Side-chain swaps in a nanobody against a Rieske domain-containing protein

The target is a Rieske domain-containing protein from Reichenbachiella, and the sequence used here may be just one domain of it. The site combines strands that offer exposed backbone and hydrophobic side chains with a neighbouring, lysine-bearing helix.

Target sequence: MTKILLFDSKGKAEKIVGLHKIVKLQIDDVRFCLTRNGENYFAFEEKCPHMSEDLSKGRINPYGEVVCPWHDYRFSLATGEETKNRCVDLKRYAVFWEEGGLYVEI

Starting nanobody sequence: EVQLVESGGGLVQPGRSLTLSCAASGFFFSFFGMGWYRQAPGKQRELVAAIANDIAYYADSVKGRFTISRDNAKNSIYLQMNSLRPEDTALYYCAIVLMYGSRGTEILDDMYWGQGTQVTVSS

Structure prediction before any mutation:
């Protein structure tokens, strides 16, 4: 696990990651999604565990879940669990603020 | 709302020079690092040069030949390309670069990318 600085200020983070928007990022060979729900940031794998759909094309619902764009499978941003346990959990990456910067561990 | 418009590409002979320009809008330009990427046919897009916190970074393949510069008053960055080689042939893009230290994060979403400008180096 490597700690990587994504944004060195809240303003930069909010400009790139709009409220309820899902952006797709790449660091070296790793692609992942980053989203914001309120003041909290969440990072997760780009491909849906169900059928490898691109989760950056999905949406964030009011219950704090990412909704896959095909079949509407829902995964908790907080736990990664699919609502009906029909597939494996969504892989998530730790995202946190430290000394004014937003970091991800991948 | 982010808009990036690249220009200055063209067909040139090996050993010649070109200067690429990028005009940016839709964000607070001086807040962000900026860089140039290139993508040759059949290859992944690669970071060529970046400028963040007044520090320039270069890919090994272009060090000593390419120079990135930025003008915050004009919301623009530039790439001076000297001693061009056929392997520099690519579509060149400017982009916001999340560069901190030696590691860069690329934003993949199309809304953060312009159309690019083609550089072709051929006899």

Numbering is sequential along each chain and follows no antibody scheme. All structures and outcomes here are computed rather than measured.

In the starting model, the binder's CDR3 runs along a target strand, with Glu106 and Leu108 pairing backbone to backbone with target Gln26 and Lys24. Binder Leu98 and Tyr100 cover the area around target Phe7, while CDR1 meets the target helix at Lys12, Lys15 and Ile16. Each candidate is made from the running best, initially this design, and compared with it.

Were the binder to take on R103F+L108D, the predicted result would be weaker binding. Binder Arg103 lies against target Ile4 and Ile27 and forms a salt bridge with Asp28, whereas phenylalanine finds no lasting partner. Binder Leu108, besides its backbone pairing, rests on target Lys24, Leu25, Gln26 and Arg31. Aspartate gives all this up for a salt bridge with target Lys21, and the nanobody docks differently. The new charge pair apparently cannot make up for the losses, and neither swap is kept.

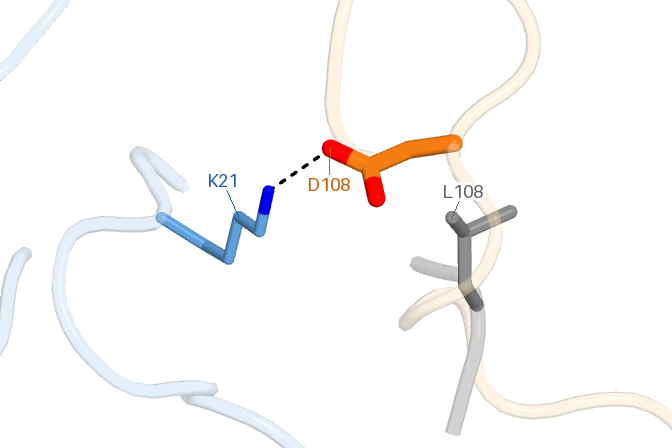
L108D near target Lys21, with the old binder laid onto the new pose, the old side chain in gray, the new one in orange and the target residue in blue. Each close-up shows one of several predicted models, with close polar atoms joined by dashes; some don't hold up in repeat predictions, and the text doesn't count them.

The binder with L98D should bind far less avidly than the running best, according to the prediction. Binder Leu98 sits against target Phe7, and with aspartate there the model finds no reliable placement for the nanobody. A likely reason is the cost of stripping water from a charged group beside an aromatic ring. Leucine stays.

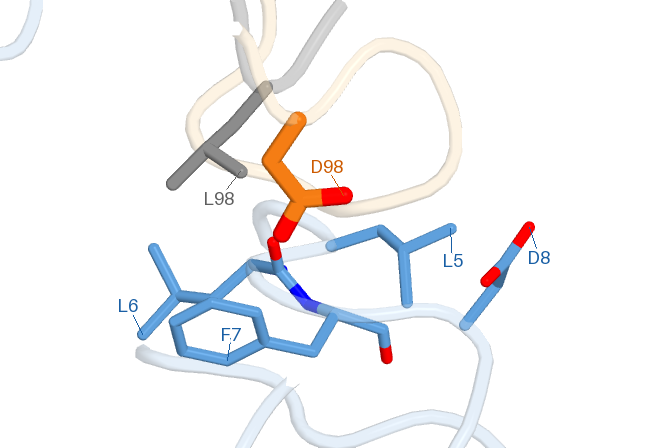
L98D, with the variant laid onto the earlier pose beside target Leu5, Leu6, Phe7 and Asp8.

Predicted binding after Y100I+I107Y deteriorates sharply. Binder Tyr100 spans target Leu5 through Asp8 and hydrogen bonds to the Asp8 backbone, while binder Ile107 nestles against target Ile16 and Leu25. The candidate has no dependable docking to inspect and is dropped. Losing the ring and hydroxyl at position 100, crowding position 107, or both could be responsible.

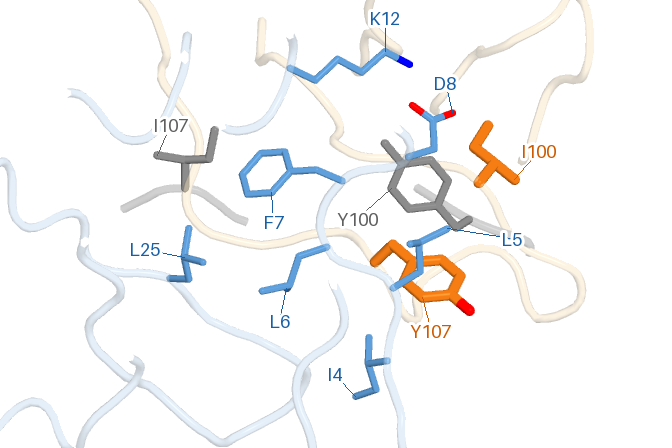
Y100I+I107Y, with the variant laid onto the earlier pose near target Ile4 through Asp8, Lys12 and Leu25.

With F32Q+Y100M, modelled binding suffers badly. Binder Phe32 covers Lys12, Lys15 and Ile16 on the target helix, and once both it and Tyr100 are replaced, the nanobody's position becomes uncertain. Polar glutamine and flexible methionine may be poor substitutes for broad, flat rings, though their effects cannot be separated. The starting design stands.

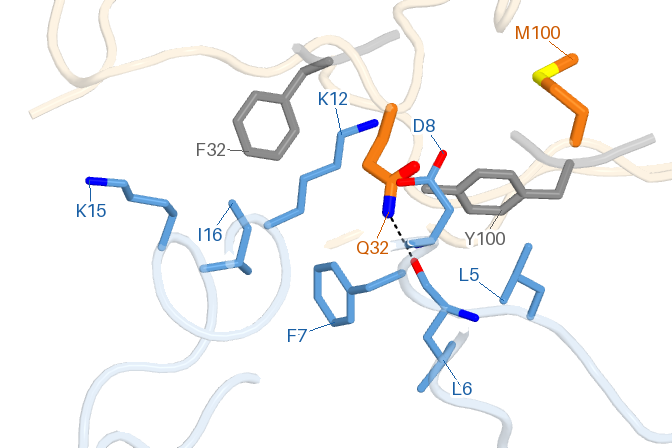
F32Q+Y100M with target Leu5 through Asp8, Lys12, Lys15 and Ile16.

The F31M+Y112S candidate is assessed next, and its computed binding is far weaker than that of the running best. Binder Phe31 leans on target Lys12 and bonds to it through its own backbone. Binder Tyr112 touches target Ile16 and hydrogen bonds to that residue's backbone. No convincing complex emerges after the swaps, and both are discarded. Serine is probably too short to stand in for tyrosine, but the methionine may also contribute.

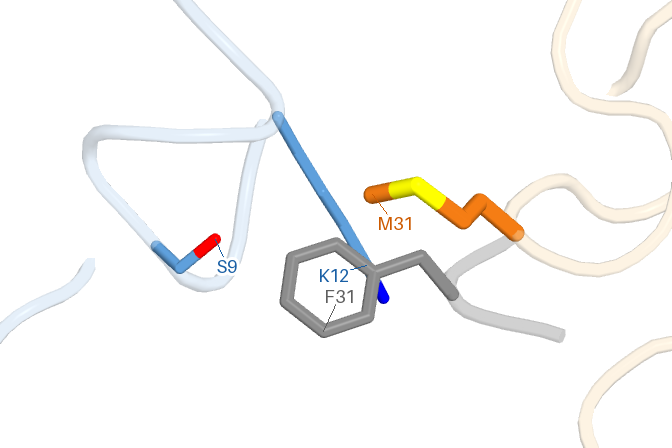
F31M with target Ser9 and Lys12.

Were the binder to take on D109N, the expected result would be an improvement in binding. Binder Asp109 contacts target Val23 and hydrogen bonds to the Lys24 backbone. Asparagine keeps both and adds a bond to the backbone of target Ile22, while binder Phe27 comes to rest on target Lys15. An amide can donate hydrogen bonds as well as accept them, which plausibly suits exposed backbone better than a carboxylate that only accepts. This candidate becomes the running best.

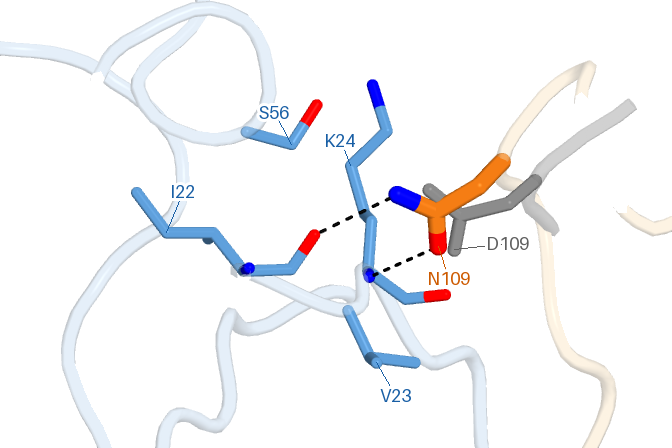
D109N with target Ile22, Val23, Lys24 and Ser56.

The binder with N109S+Y112I is predicted to bind far less avidly than the running best. Binder Asn109 bonds to the target backbone at Ile22 and Lys24, and binder Tyr112 does so at Ile16. Serine has less reach and isoleucine has no polar side-chain group, which may explain why the candidate cannot be placed with confidence. It is set aside.

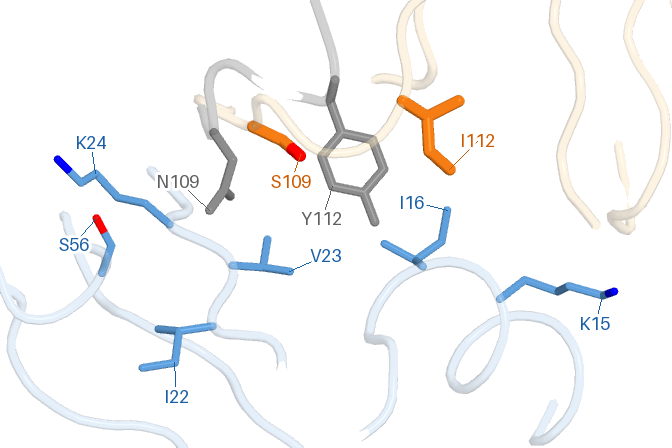
N109S+Y112I with target Lys15, Ile16, Ile22 through Lys24, and Ser56.

Computed binding after F28T+G104I improves. Binder position 28 has no persistent target contact as either residue, and position 104 only grazes target Gln26 and Ile27 before and after. Binder Asn109 gains packing against target Lys24, but the contacts at the swapped positions do not explain the result. Both swaps are carried forward.

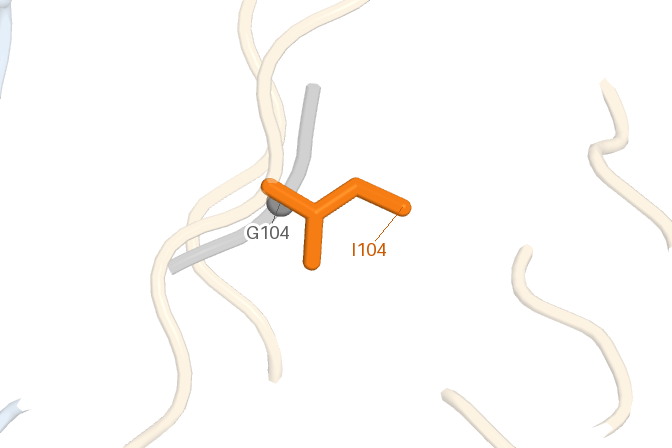
G104I, with no target residue close enough to be drawn.

As for Y100R+L108I, predicted binding suffers greatly. Isoleucine at binder position 108 preserves leucine's contacts. Arginine at position 100 holds on to target Leu5 alone, losing Leu6, Phe7 and Asp8. CDR1 also loosens: binder Gly26 and Phe27 let go of target Lys15, and binder Phe31 loses its bond to target Lys12. This points toward the arginine without proving it responsible, and neither swap is retained.

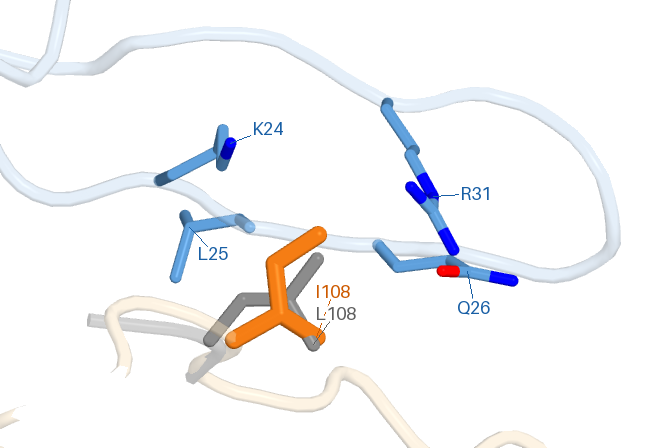
L108I with target Lys24, Leu25, Gln26 and Arg31.

For the F31D+M111D candidate, modelled binding is stronger than that of the running best. Binder Met111 has no stable partner on the target, but aspartate there forms a salt bridge with target Lys21, and neighbouring binder Tyr112 settles against target Ile16 and Lys21. Binder Asp31 still touches target Lys12, though without the backbone bond. Some packing also goes, between binder Arg103 and target Ile27 and between binder Asn109 and target Lys24. Negative charge plausibly complements this lysine-rich surface, although neither swap can be credited alone. Both join the running best.

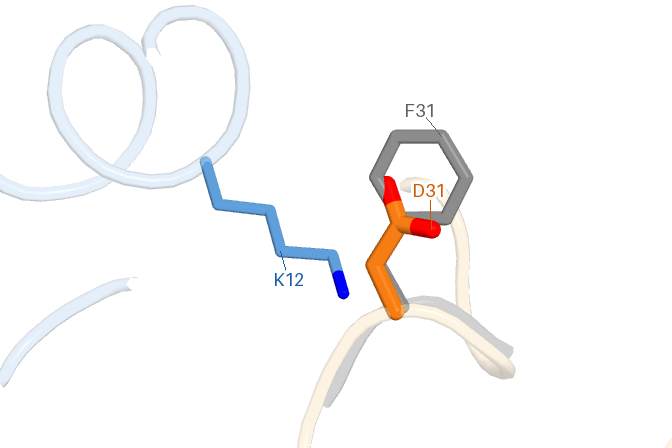
F31D with target Lys12.

Were the binder to take on A52N+I55V, the predicted result would be essentially no change in binding. Neither CDR2 position engages the target before or after, which probably explains the tolerance, even though binder Tyr100 slips off target Leu6. The swaps are not adopted.

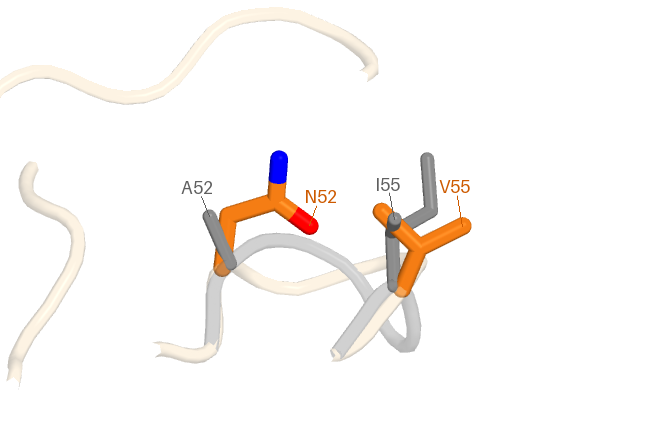
A52N+I55V, with no target residue near enough to be shown.

The binder with Y100R+L108V is expected to bind less avidly than the running best. Binder Arg100 touches target Leu5 and bonds to the Leu6 backbone, but lacks tyrosine's hold on Phe7 and Asp8. Binder Val108 keeps the backbone pairing while trading target Gln26 for Leu25. Elsewhere, binder Arg103 regains target Ile27 and loses its salt bridge to Asp28. Poorer coverage around target Phe7 is again a plausible cause, and the candidate is dropped.

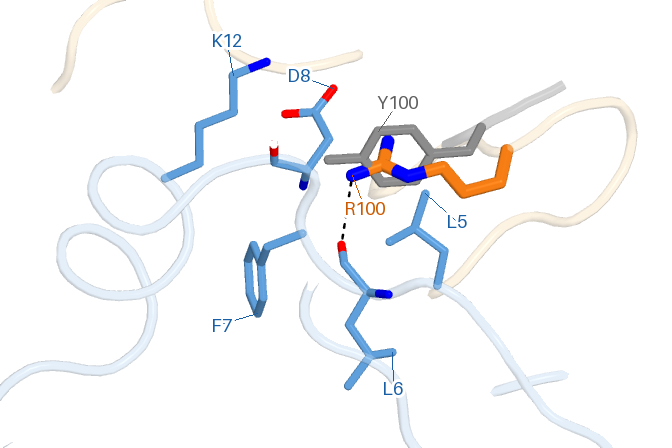
Y100R with target Leu5 through Asp8 and Lys12.

Modelled binding after G26Y deteriorates. The backbone of binder Gly26 hydrogen bonds to target Lys15, whereas tyrosine makes no lasting contact. A new contact between binder Phe32 and target Phe7 does not appear to compensate. Glycine may permit a backbone shape or close approach that a bulky residue cannot, and it stays.

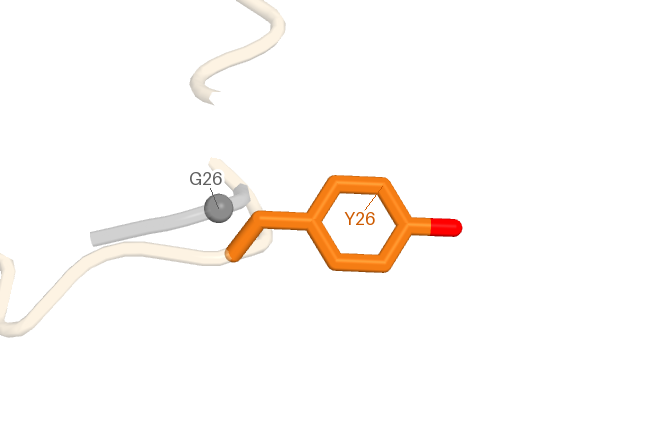
G26Y, with no target residue within drawing range.

On the matter of D54E, predicted binding is essentially unaffected. The swap lengthens a CDR2 side chain while keeping its charge, and neither version has a steady partner on the target. The running best keeps aspartate.

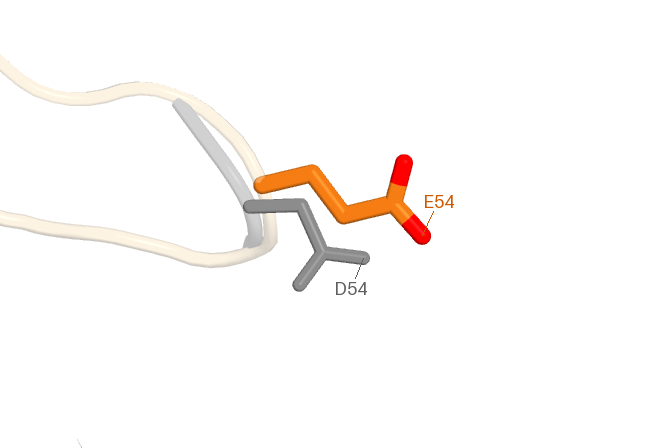
D54E, with no target residue close enough to appear.

The G33A+R103Q candidate has computed binding on par with that of the running best. Binder position 33 remains out of steady contact. Glutamine at position 103 keeps arginine's packing against target Ile4 but loses the salt bridge to Asp28, suggesting that this charge pair is dispensable here. The running best is unchanged.

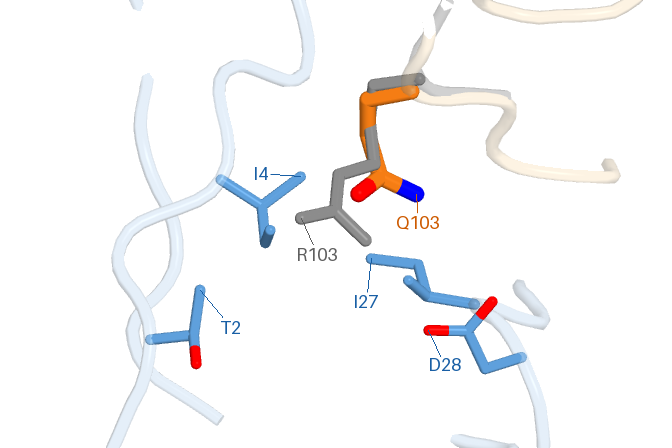
R103Q with target Thr2, Ile4, Ile27 and Asp28.

Were the binder to take on F32Q+Y100W, the predicted result would be weaker binding. Tryptophan still spans target Leu5 through Asp8, bonding to the backbone of Leu5 and Leu6 instead of Asp8. Binder Gln32, however, merely brushes target Ile16, where phenylalanine covers the helix face. Binder Gly26 also loses target Lys15, and binder Ile107 loses target Ile16. A looser grip on the helix seems the likelier cause, though the swaps are not tested separately. Neither is kept.

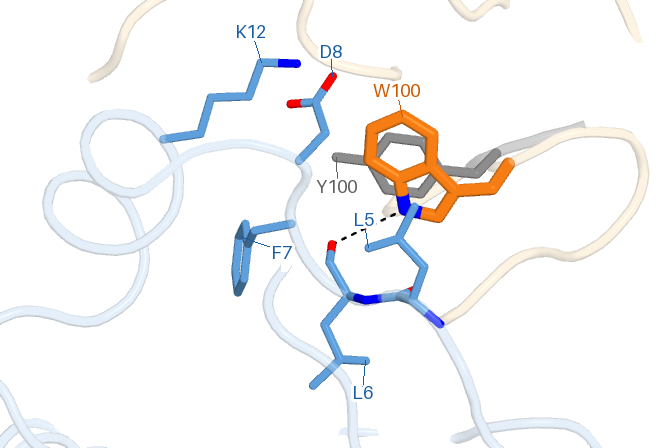
Y100W with target Leu5 through Asp8 and Lys12.

The best design overall carries F28T+F31D+G104I+D109N+M111D. It is predicted to bind far better than the start, with a confidently modelled interface.

Final nanobody sequence: EVQLVESGGGLVQPGRSLTLSCAASGFTFSDFGMGWYRQAPGKQRELVAAIANDIAYYADSVKGRFTISRDNAKNSIYLQMNSLRPEDTALYYCAIVLMYGSRITEILNDDYWGQGTQVTVSS

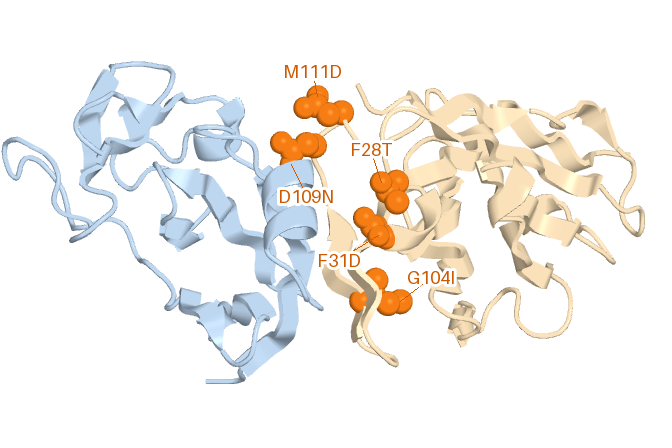
The whole final complex, with the target in pale blue, the binder in pale orange and side chains that differ from the start as orange spheres.

Against this target, the predictions favor a CDR3 that pairs with the target strand through the backbone of binder Glu106 and Leu108, with Thr105, Ile107 and Leu108 supplying packing. They favor hydrophobic Leu98 and broad, aromatic Tyr100 over target Phe7, and small Gly26 with aromatic Phe32 and Tyr112 against the target helix. Binder position 109 does better with an amide that can bond to target backbone. Acidic residues at binder positions 31 and 111, facing target lysines, are favored as a pair, as are Thr28 and Ile104 for less evident reasons. The tested CDR2 positions and the charge at position 103 appear to matter little.

The predictions disfavor aspartate at binder position 98 and a bulky ring at 26. On the evidence of paired swaps only, they also argue against giving up the rings at binder positions 32, 100 and 112 or the leucine at 108.